Scientist: The target is a DUF4406 domain-containing protein from Bacteroidales: MRVYISGKITGLPFDEVENNFNAAQMRLEEEGFAVVNPLDNGMPPGGKWIEHMKADIKLLMECDTIYLLNNWKHSEGAIIERYLAISLGYDVIEQIK

The starting antibody Fv, with heavy (H:) and light (L:) chains each numbered sequentially, is: VH: QVQLVQSGAEVKKPGSSVKVSCKASGGVFSLAAISWVRQAPGQGLEWMGWIIVIYGETNYAQKFQGRVIITADESSNTAYMELNSLKSEDTAVYYCAKMLIFRDYYYGKFYGGAMYIWGQGTMVTVSS VL: DIVLTQTPLSLPVSLGDQASISCRSSQSLLSSYGSNYLHWYLQKPGQSPKLLIYKASNRASGVPDRFSGSGSGTDFTLKISRVEAEDLGVYFCSQSAQNGRITFGAGTKLELK

Co-folded model of the target and the binder:
Amino acid sequence: MRVYISGKITGLPFDEVENNFNAAQMRLEEEGFAVVNPLDNGMPPGGKWIEHMKADIKLLMECDTIYLLNNWKHSEGAIIERYLAISLGYDVIEQIK
Amino acid sequence: QVQLVQSGAEVKKPGSSVKVSCKASGGVFSLAAISWVRQAPGQGLEWMGWIIVIYGETNYAQKFQGRVIITADESSNTAYMELNSLKSEDTAVYYCAKMLIFRDYYYGKFYGGAMYIWGQGTMVTVSS
Amino acid sequence: DIVLTQTPLSLPVSLGDQASISCRSSQSLLSSYGSNYLHWYLQKPGQSPKLLIYKASNRASGVPDRFSGSGSGTDFTLKISRVEAEDLGVYFCSQSAQNGRITFGAGTKLELK
């Protein structure tokens, strides 16, 4: 199973973003998932939000499962990603509080 | 589980080269950052360099600049480290390791270096 | 390159002791957005290193909570609240703050008295 990690990036201290996404990656990889972490989405320096969003959607399309971080409801990008994943019939896993 | 499996032990003569392979299973290899670290017998850890697979971007420790070549082959999910002009002091266990990606999401600066998955190590002995 | 100085180089303990290992950096490891790029590893005899702590204070997955990391900038500490036999080995600190260029401390051997 190939899992996309979805959660809040914009509006958080980046140290916290790094911790949230990388902790999820390590956990999911231990459980046997192939993990796609959008913090390294291949975008060059200076990319705009919409360019990042497009790159992240391309990565999401390569997955079959979405993993929702606890803060997803406060992220415009994660809300979009969740809607797409559900609409496409992905498995949905929510982070345990 | 994500695993890194390295090629077997090698015995080399001074002046020759060695190429150690590191095959990843599980995970998404194209998005991986792979680091190479060596350890001489009874000594500490010495970082040699890393590669960010999707970009082919490499960074080498100053000590190894000009002697080390790190590459990746996405079709086989394998990273390679080649060390040239071998000397007896190059006798060591060579490790590959997958790093966490610490990159400024919007501006691209890479701070990776937390090696959370390690290969089993490859002993390279350089002797005449 | 950034130099990391570990103290002590050898730390004899009894099981159940608290242990404390210091790592001092020649330059600040604190990024402009507040991350300290200092990491801790344990290497048991005959094994590959294992990540314990990343970014000064974050435990890697599967690492017991008796391990904790602290510090910022140039001075960092790894603490083990109650040493168990499985904790014996060599502890290394490592930094990646200089554009991902990595250096290691010389190591601290945690061993029984």

Colleague: The structures are predicted, and every verdict on binding is computed from their interfaces rather than measured.

Scientist: What does L:Ser35His do in CDR-L1?

Colleague: It ranks lower, so the starting design remains the parent. The serine hydrogen-bonds to the target's Asp15 and Glu18. Histidine yields no reliable model of the complex, so crowding by its ring is only a guess.

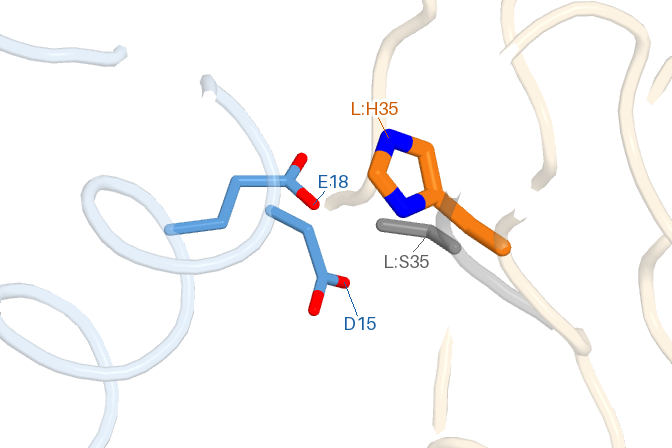
L:Ser35His near Asp15 and Glu18, with the old side chain gray, the new one orange and target residues blue. Each close-up shows one of several predicted models, with close polar atoms joined by dashes; the text goes by what most predictions agree on, which may be fewer bonds.

Scientist: And H:Ser30Arg, in CDR-H1?

Colleague: That ranks far higher and becomes the parent. Serine has no lasting contact, whereas arginine reaches the target's Glu62 to form a salt bridge. The charge pairing apparently outweighs the loss of backbone hydrogen bonds from H:Ile101 to Asn22 and H:Tyr105 to His52.

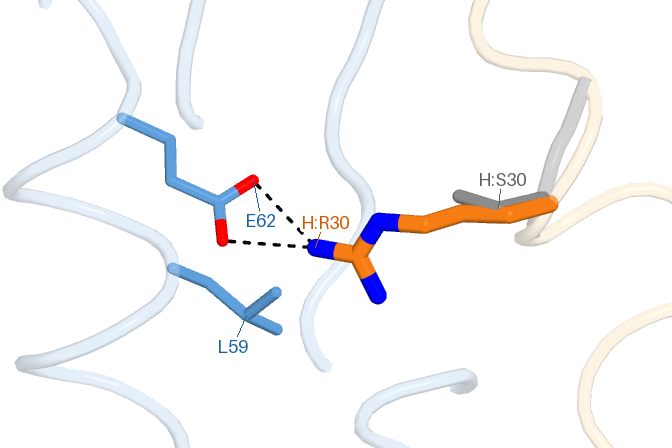
H:Ser30Arg with the target's Leu59 and Glu62.

Scientist: What about L:Ser35Tyr?

Colleague: It is predicted to bind far worse. The parent's serine bonds to Asp15, while the tyrosine variant cannot be placed with confidence. As with histidine, a ring may be too bulky here.

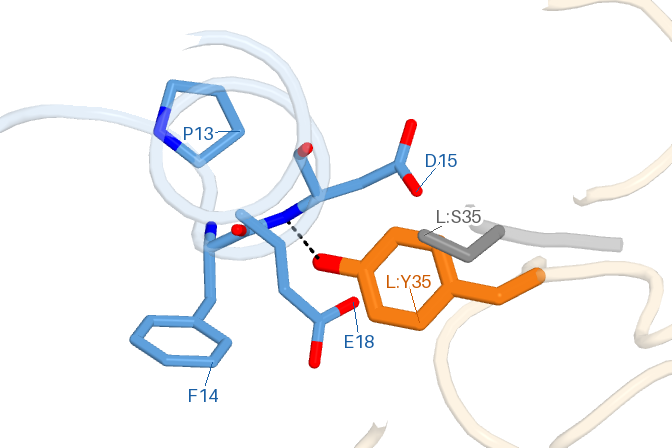
L:Ser35Tyr amid the target's Pro13, Phe14, Asp15 and Glu18.

Scientist: How does H:Arg30Lys + L:Tyr33Phe fare?

Colleague: The pair ranks worse. Lysine keeps the Glu62 salt bridge. In CDR-L1, phenylalanine still lies against Phe14 but loses tyrosine's packing and hydrogen bond with Glu18. The missing hydroxyl is a plausible cause, though neither swap is tested alone.

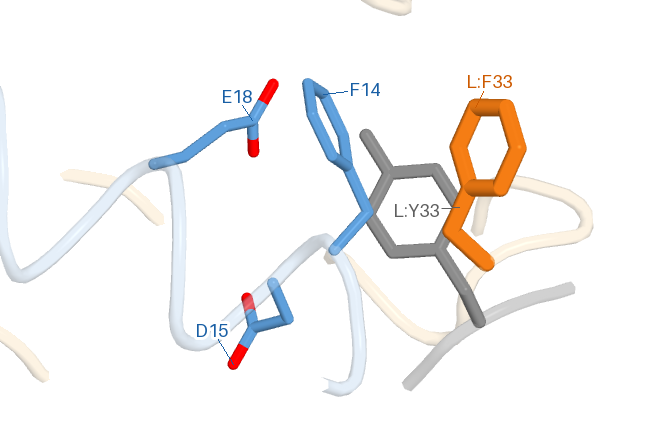
L:Tyr33Phe beside the target's Phe14, Asp15 and Glu18.

Scientist: And H:Leu31Lys + H:Tyr106Lys?

Colleague: The predicted effect is strongly negative. In the parent, H:Leu31 rests on Val36, and H:Tyr106 in CDR-H3 hydrogen-bonds to Thr10 and, backbone to backbone, to Gly46. The variant has no trustworthy pose, and either lysine could be responsible.

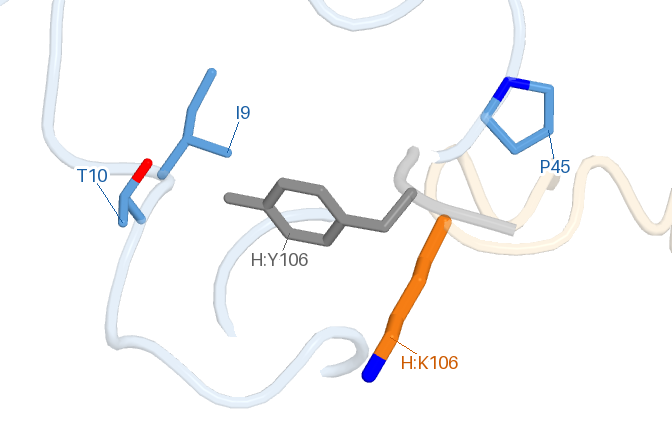
H:Tyr106Lys with the target's Ile9, Thr10 and Pro45.

Scientist: What happens with H:Tyr105Asp + L:Tyr54Phe?

Colleague: This step ranks lower. H:Tyr105 nestles among Ile9, Phe14, Leu39 and His52, hydrogen-bonding to Asn41 and His52. Aspartate only grazes Phe14, and neighboring H:Tyr106 loses its bonds to Thr10 and Gly46. Since the framework's L:Phe54 retains the Met26 contact, I suspect the aspartate, a small charged group in largely hydrophobic surroundings.

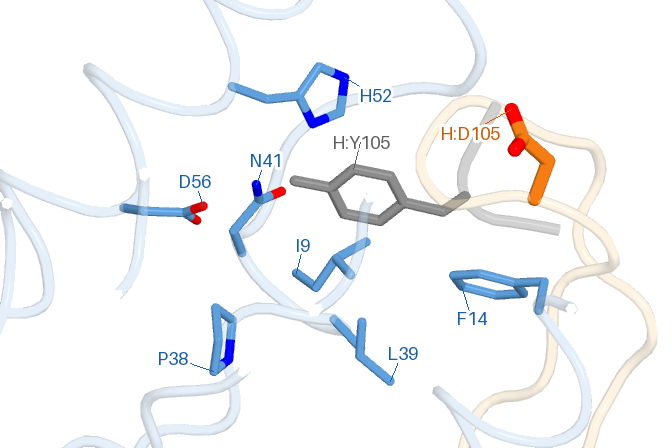
H:Tyr105Asp among the target's Ile9, Phe14, Pro38, Leu39, Asn41, His52 and Asp56.

Scientist: What of H:Ile54Arg, in CDR-H2?

Colleague: It is predicted to bind better and is carried forward. Isoleucine has no consistent partner, while arginine donates a hydrogen bond to the backbone of Asp40. A positive charge probably also suits this acidic neighborhood.

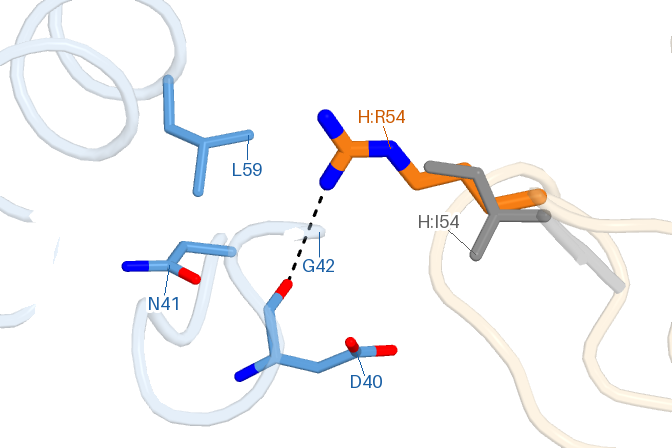
H:Ile54Arg near the target's Asp40, Asn41, Gly42 and Leu59.

Scientist: And H:Gly108Arg + L:Gly34Phe?

Colleague: Together they rank worse. The glycines only brush Pro45 and Asp15, respectively. Arginine finds no stable partner, and phenylalanine still just skims Asp15. The contacts explain little, though these loops may need glycine's flexibility.

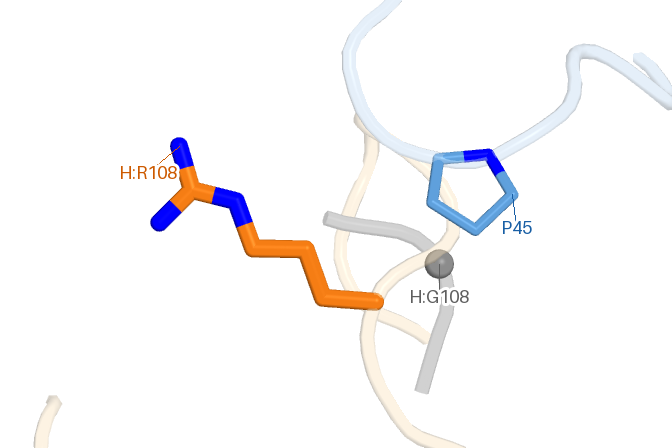
H:Gly108Arg with the target's Pro45.

Scientist: Does H:Ile101Leu change anything in CDR-H3?

Colleague: It ranks about the same, so the parent stays. In this parent, isoleucine contacts Leu39 and its backbone bonds to Asn22, whereas leucine makes only glancing contact with Asn22 and Asp40. Those particular interactions seem dispensable.

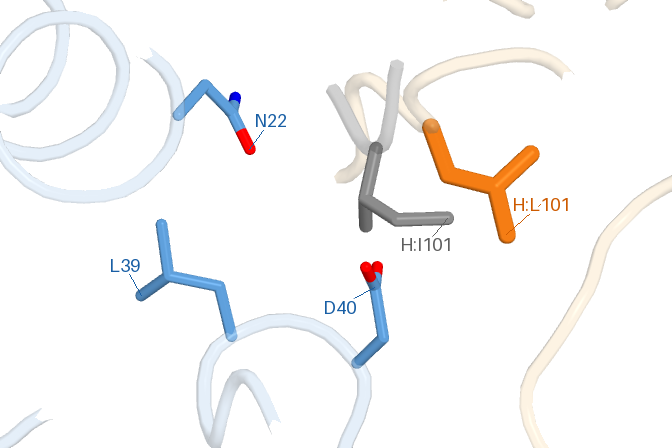
H:Ile101Leu beside the target's Asn22, Leu39 and Asp40.

Scientist: How about H:Leu31Arg + H:Phe102Tyr?

Colleague: That ranks far lower. The parent's H:Leu31 sits against Val36 and Leu59, and H:Phe102 against Glu18, but the variant's placement is uncertain. A charge may be unwelcome on that hydrophobic patch, which would fit the earlier lysine, although both results involve a second swap.

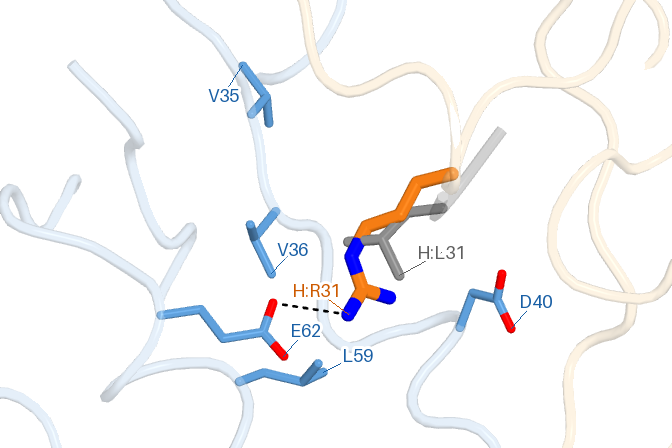
H:Leu31Arg near the target's Val35, Val36, Asp40, Leu59 and Glu62.

Scientist: And H:Arg54Lys + H:Tyr55Arg?

Colleague: The predicted effect is positive, making this the new parent. Lysine gives up the bond to Asp40's backbone. Next door, arginine trades tyrosine's packing and hydrogen bonds with Asp40 and Gly42 for a salt bridge to Asp40. H:Ile101 also settles against Asp40, while H:Tyr106 leaves His52. The salt bridge may drive the gain, but the swaps aren't separated.

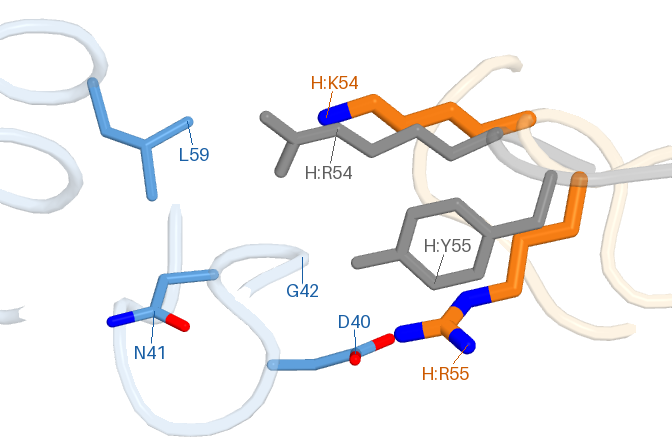
H:Arg54Lys + H:Tyr55Arg with the target's Asp40, Asn41, Gly42 and Leu59.

Scientist: What does L:Lys55Tyr do in CDR-L2?

Colleague: It ranks far worse. Lysine forms salt bridges with Asp15 and Glu18, and hydrogen-bonds to Asn19 and the Asp15 backbone. No dependable pose emerges with tyrosine, presumably because a neutral ring cannot balance those carboxylates.

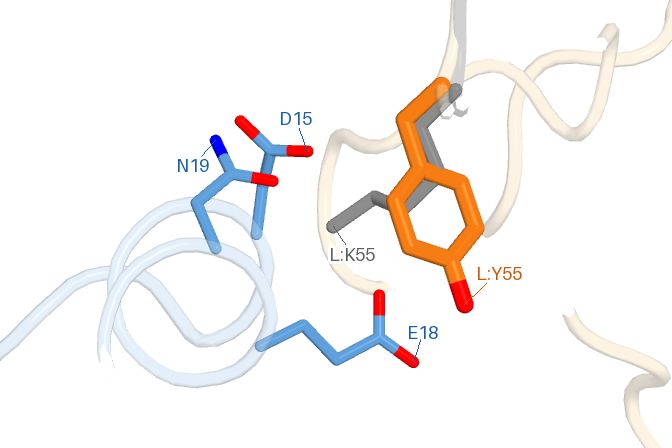
L:Lys55Tyr laid onto the parent's pose, by the target's Asp15, Glu18 and Asn19.

Scientist: And H:Tyr105Leu + L:Ser35His?

Colleague: The combination is predicted to bind far worse. Leucine keeps only Phe14 from tyrosine's pocket, losing the hydrogen bonds to His52 and Asp56. Histidine leans on Asp15 without serine's bonds to Asp15 and Glu18, and the H:Arg55 salt bridge disappears. Histidine alone already ranks lower in the starting design, so both swaps may contribute.

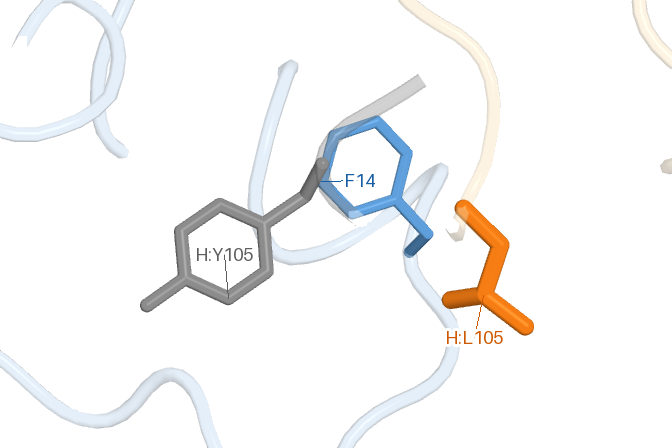
H:Tyr105Leu by the target's Phe14, with the parent laid onto the new pose.

Scientist: What about H:Ile101Phe?

Colleague: It ranks much lower. Both residues lie against Asp40, and L:Tyr33 even gains contact with Glu18, so the contacts don't explain the drop. Since leucine is tolerated, the loop may accept an aliphatic side chain but not a rigid ring.

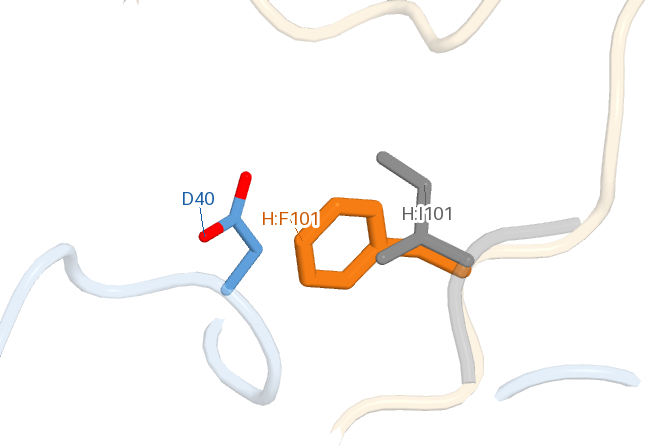
H:Ile101Phe beside the target's Asp40.

Scientist: And H:Tyr116Asn, in CDR-H3?

Colleague: The predicted effect is large and negative. Tyrosine covers Met26 and Glu29 on a target helix and hydrogen-bonds to Gln25 and Glu29. Asparagine retains only the Met26 contact; although polar, it is probably too short to reach the others.

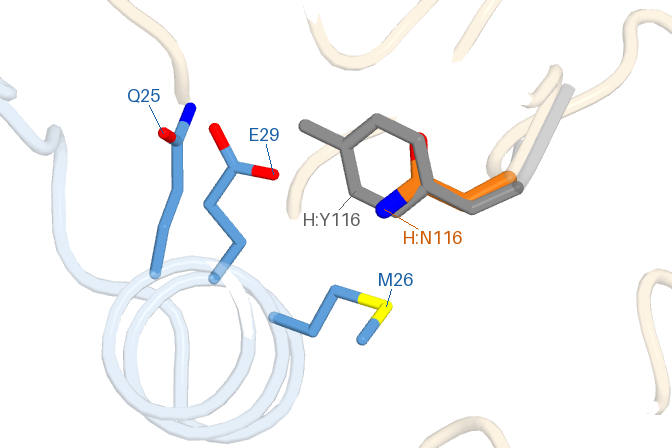
H:Tyr116Asn with the target's Gln25, Met26 and Glu29.

Scientist: How does L:Tyr33Lys do?

Colleague: It ranks worse. Tyrosine rests against Phe14, while lysine makes only marginal contact with Phe14 and Asp15, and H:Arg55 loses its salt bridge. Nearby acids evidently don't guarantee a charge pair, and the lost aromatic packing may matter more.

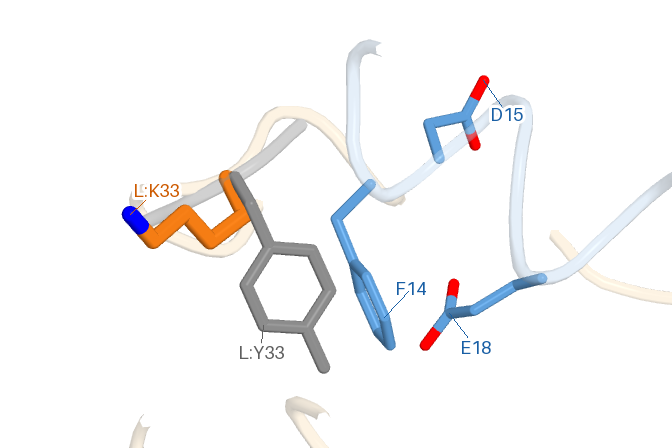
L:Tyr33Lys near the target's Phe14, Asp15 and Glu18.

Scientist: And H:Leu100Trp, in CDR-H3?

Colleague: That is predicted to bind much worse. Tryptophan contacts Asn22 and Met26, just as leucine does. But L:Tyr37 and L:Lys55 lose their packing with Glu18, and L:Tyr54 with Met26, although L:Ala60 gains a Met26 contact. The large ring may nudge the light chain out of position.

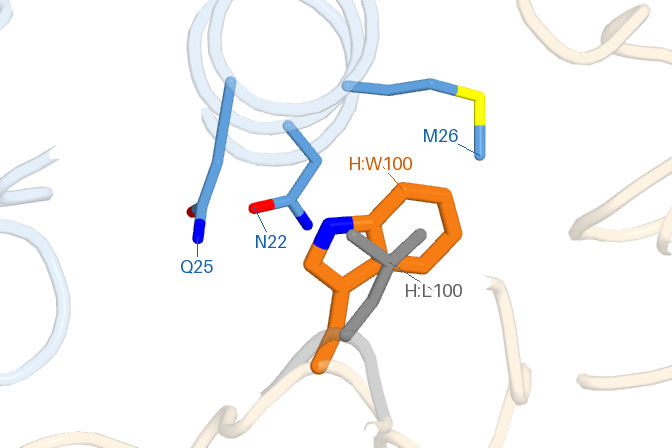
H:Leu100Trp with the target's Asn22, Gln25 and Met26.

Scientist: What does H:Tyr105Thr do?

Colleague: It ranks far lower. Threonine scarcely reaches Phe14 and loses the rest of the pocket, including the bonds to His52 and Asp56. H:Tyr106 loses its hydrogen bonds and H:Arg55 its salt bridge, and new contacts from H:Arg103 and H:Tyr107 don't make up for it. This isolates position 105 and, consistent with aspartate and leucine, suggests that tyrosine's ring and hydroxyl anchor the loop.

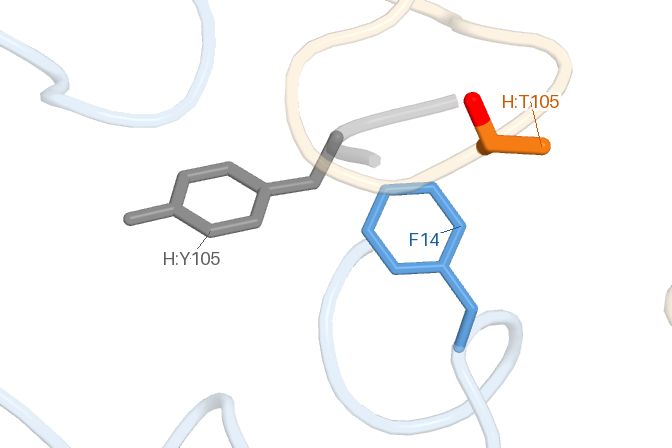
H:Tyr105Thr by the target's Phe14, with the parent laid onto the new pose.

Scientist: Which design is best overall?

Colleague: The one carrying H:Ser30Arg + H:Ile54Lys + H:Tyr55Arg, which ranks far higher than the start and has a confidently predicted interface: VH: QVQLVQSGAEVKKPGSSVKVSCKASGGVFRLAAISWVRQAPGQGLEWMGWIIVKRGETNYAQKFQGRVIITADESSNTAYMELNSLKSEDTAVYYCAKMLIFRDYYYGKFYGGAMYIWGQGTMVTVSS VL: DIVLTQTPLSLPVSLGDQASISCRSSQSLLSSYGSNYLHWYLQKPGQSPKLLIYKASNRASGVPDRFSGSGSGTDFTLKISRVEAEDLGVYFCSQSAQNGRITFGAGTKLELK

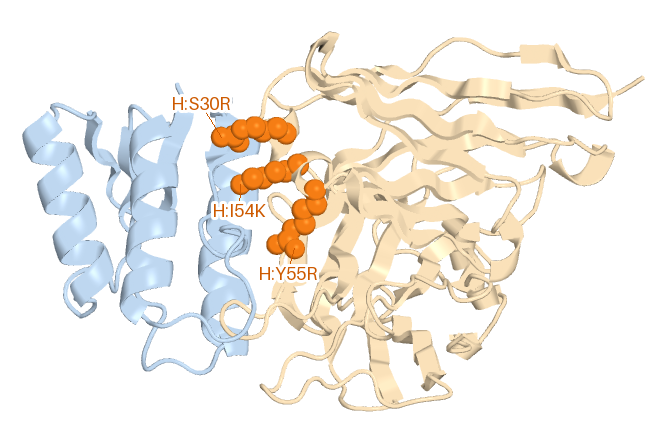
The final complex, with the target pale blue, the binder pale orange and side chains that differ from the start as orange spheres.

Scientist: So what does this target want from a binder?

Colleague: The predictions favor positive side chains that reach its acids: H:Arg30 for Glu62, L:Lys55 for Asp15 and Glu18, and probably H:Arg55 for Asp40. H:Lys98 and H:Arg103 also pair with Glu29 and Asp40, though neither is varied.

They favor tyrosines that both pack and hydrogen-bond, especially H:Tyr105 among Ile9, Phe14, Leu39 and His52, and H:Tyr116 over Met26 and Glu29. L:Tyr33 suits Phe14, a small serine suits L:35, and medium aliphatic residues suit H:100, H:101 and, less certainly, H:31.

They disfavor rings at L:35, H:100 and H:101, shorter replacements for the anchoring tyrosines, loss of the charge at L:55, and added charges that find no partner.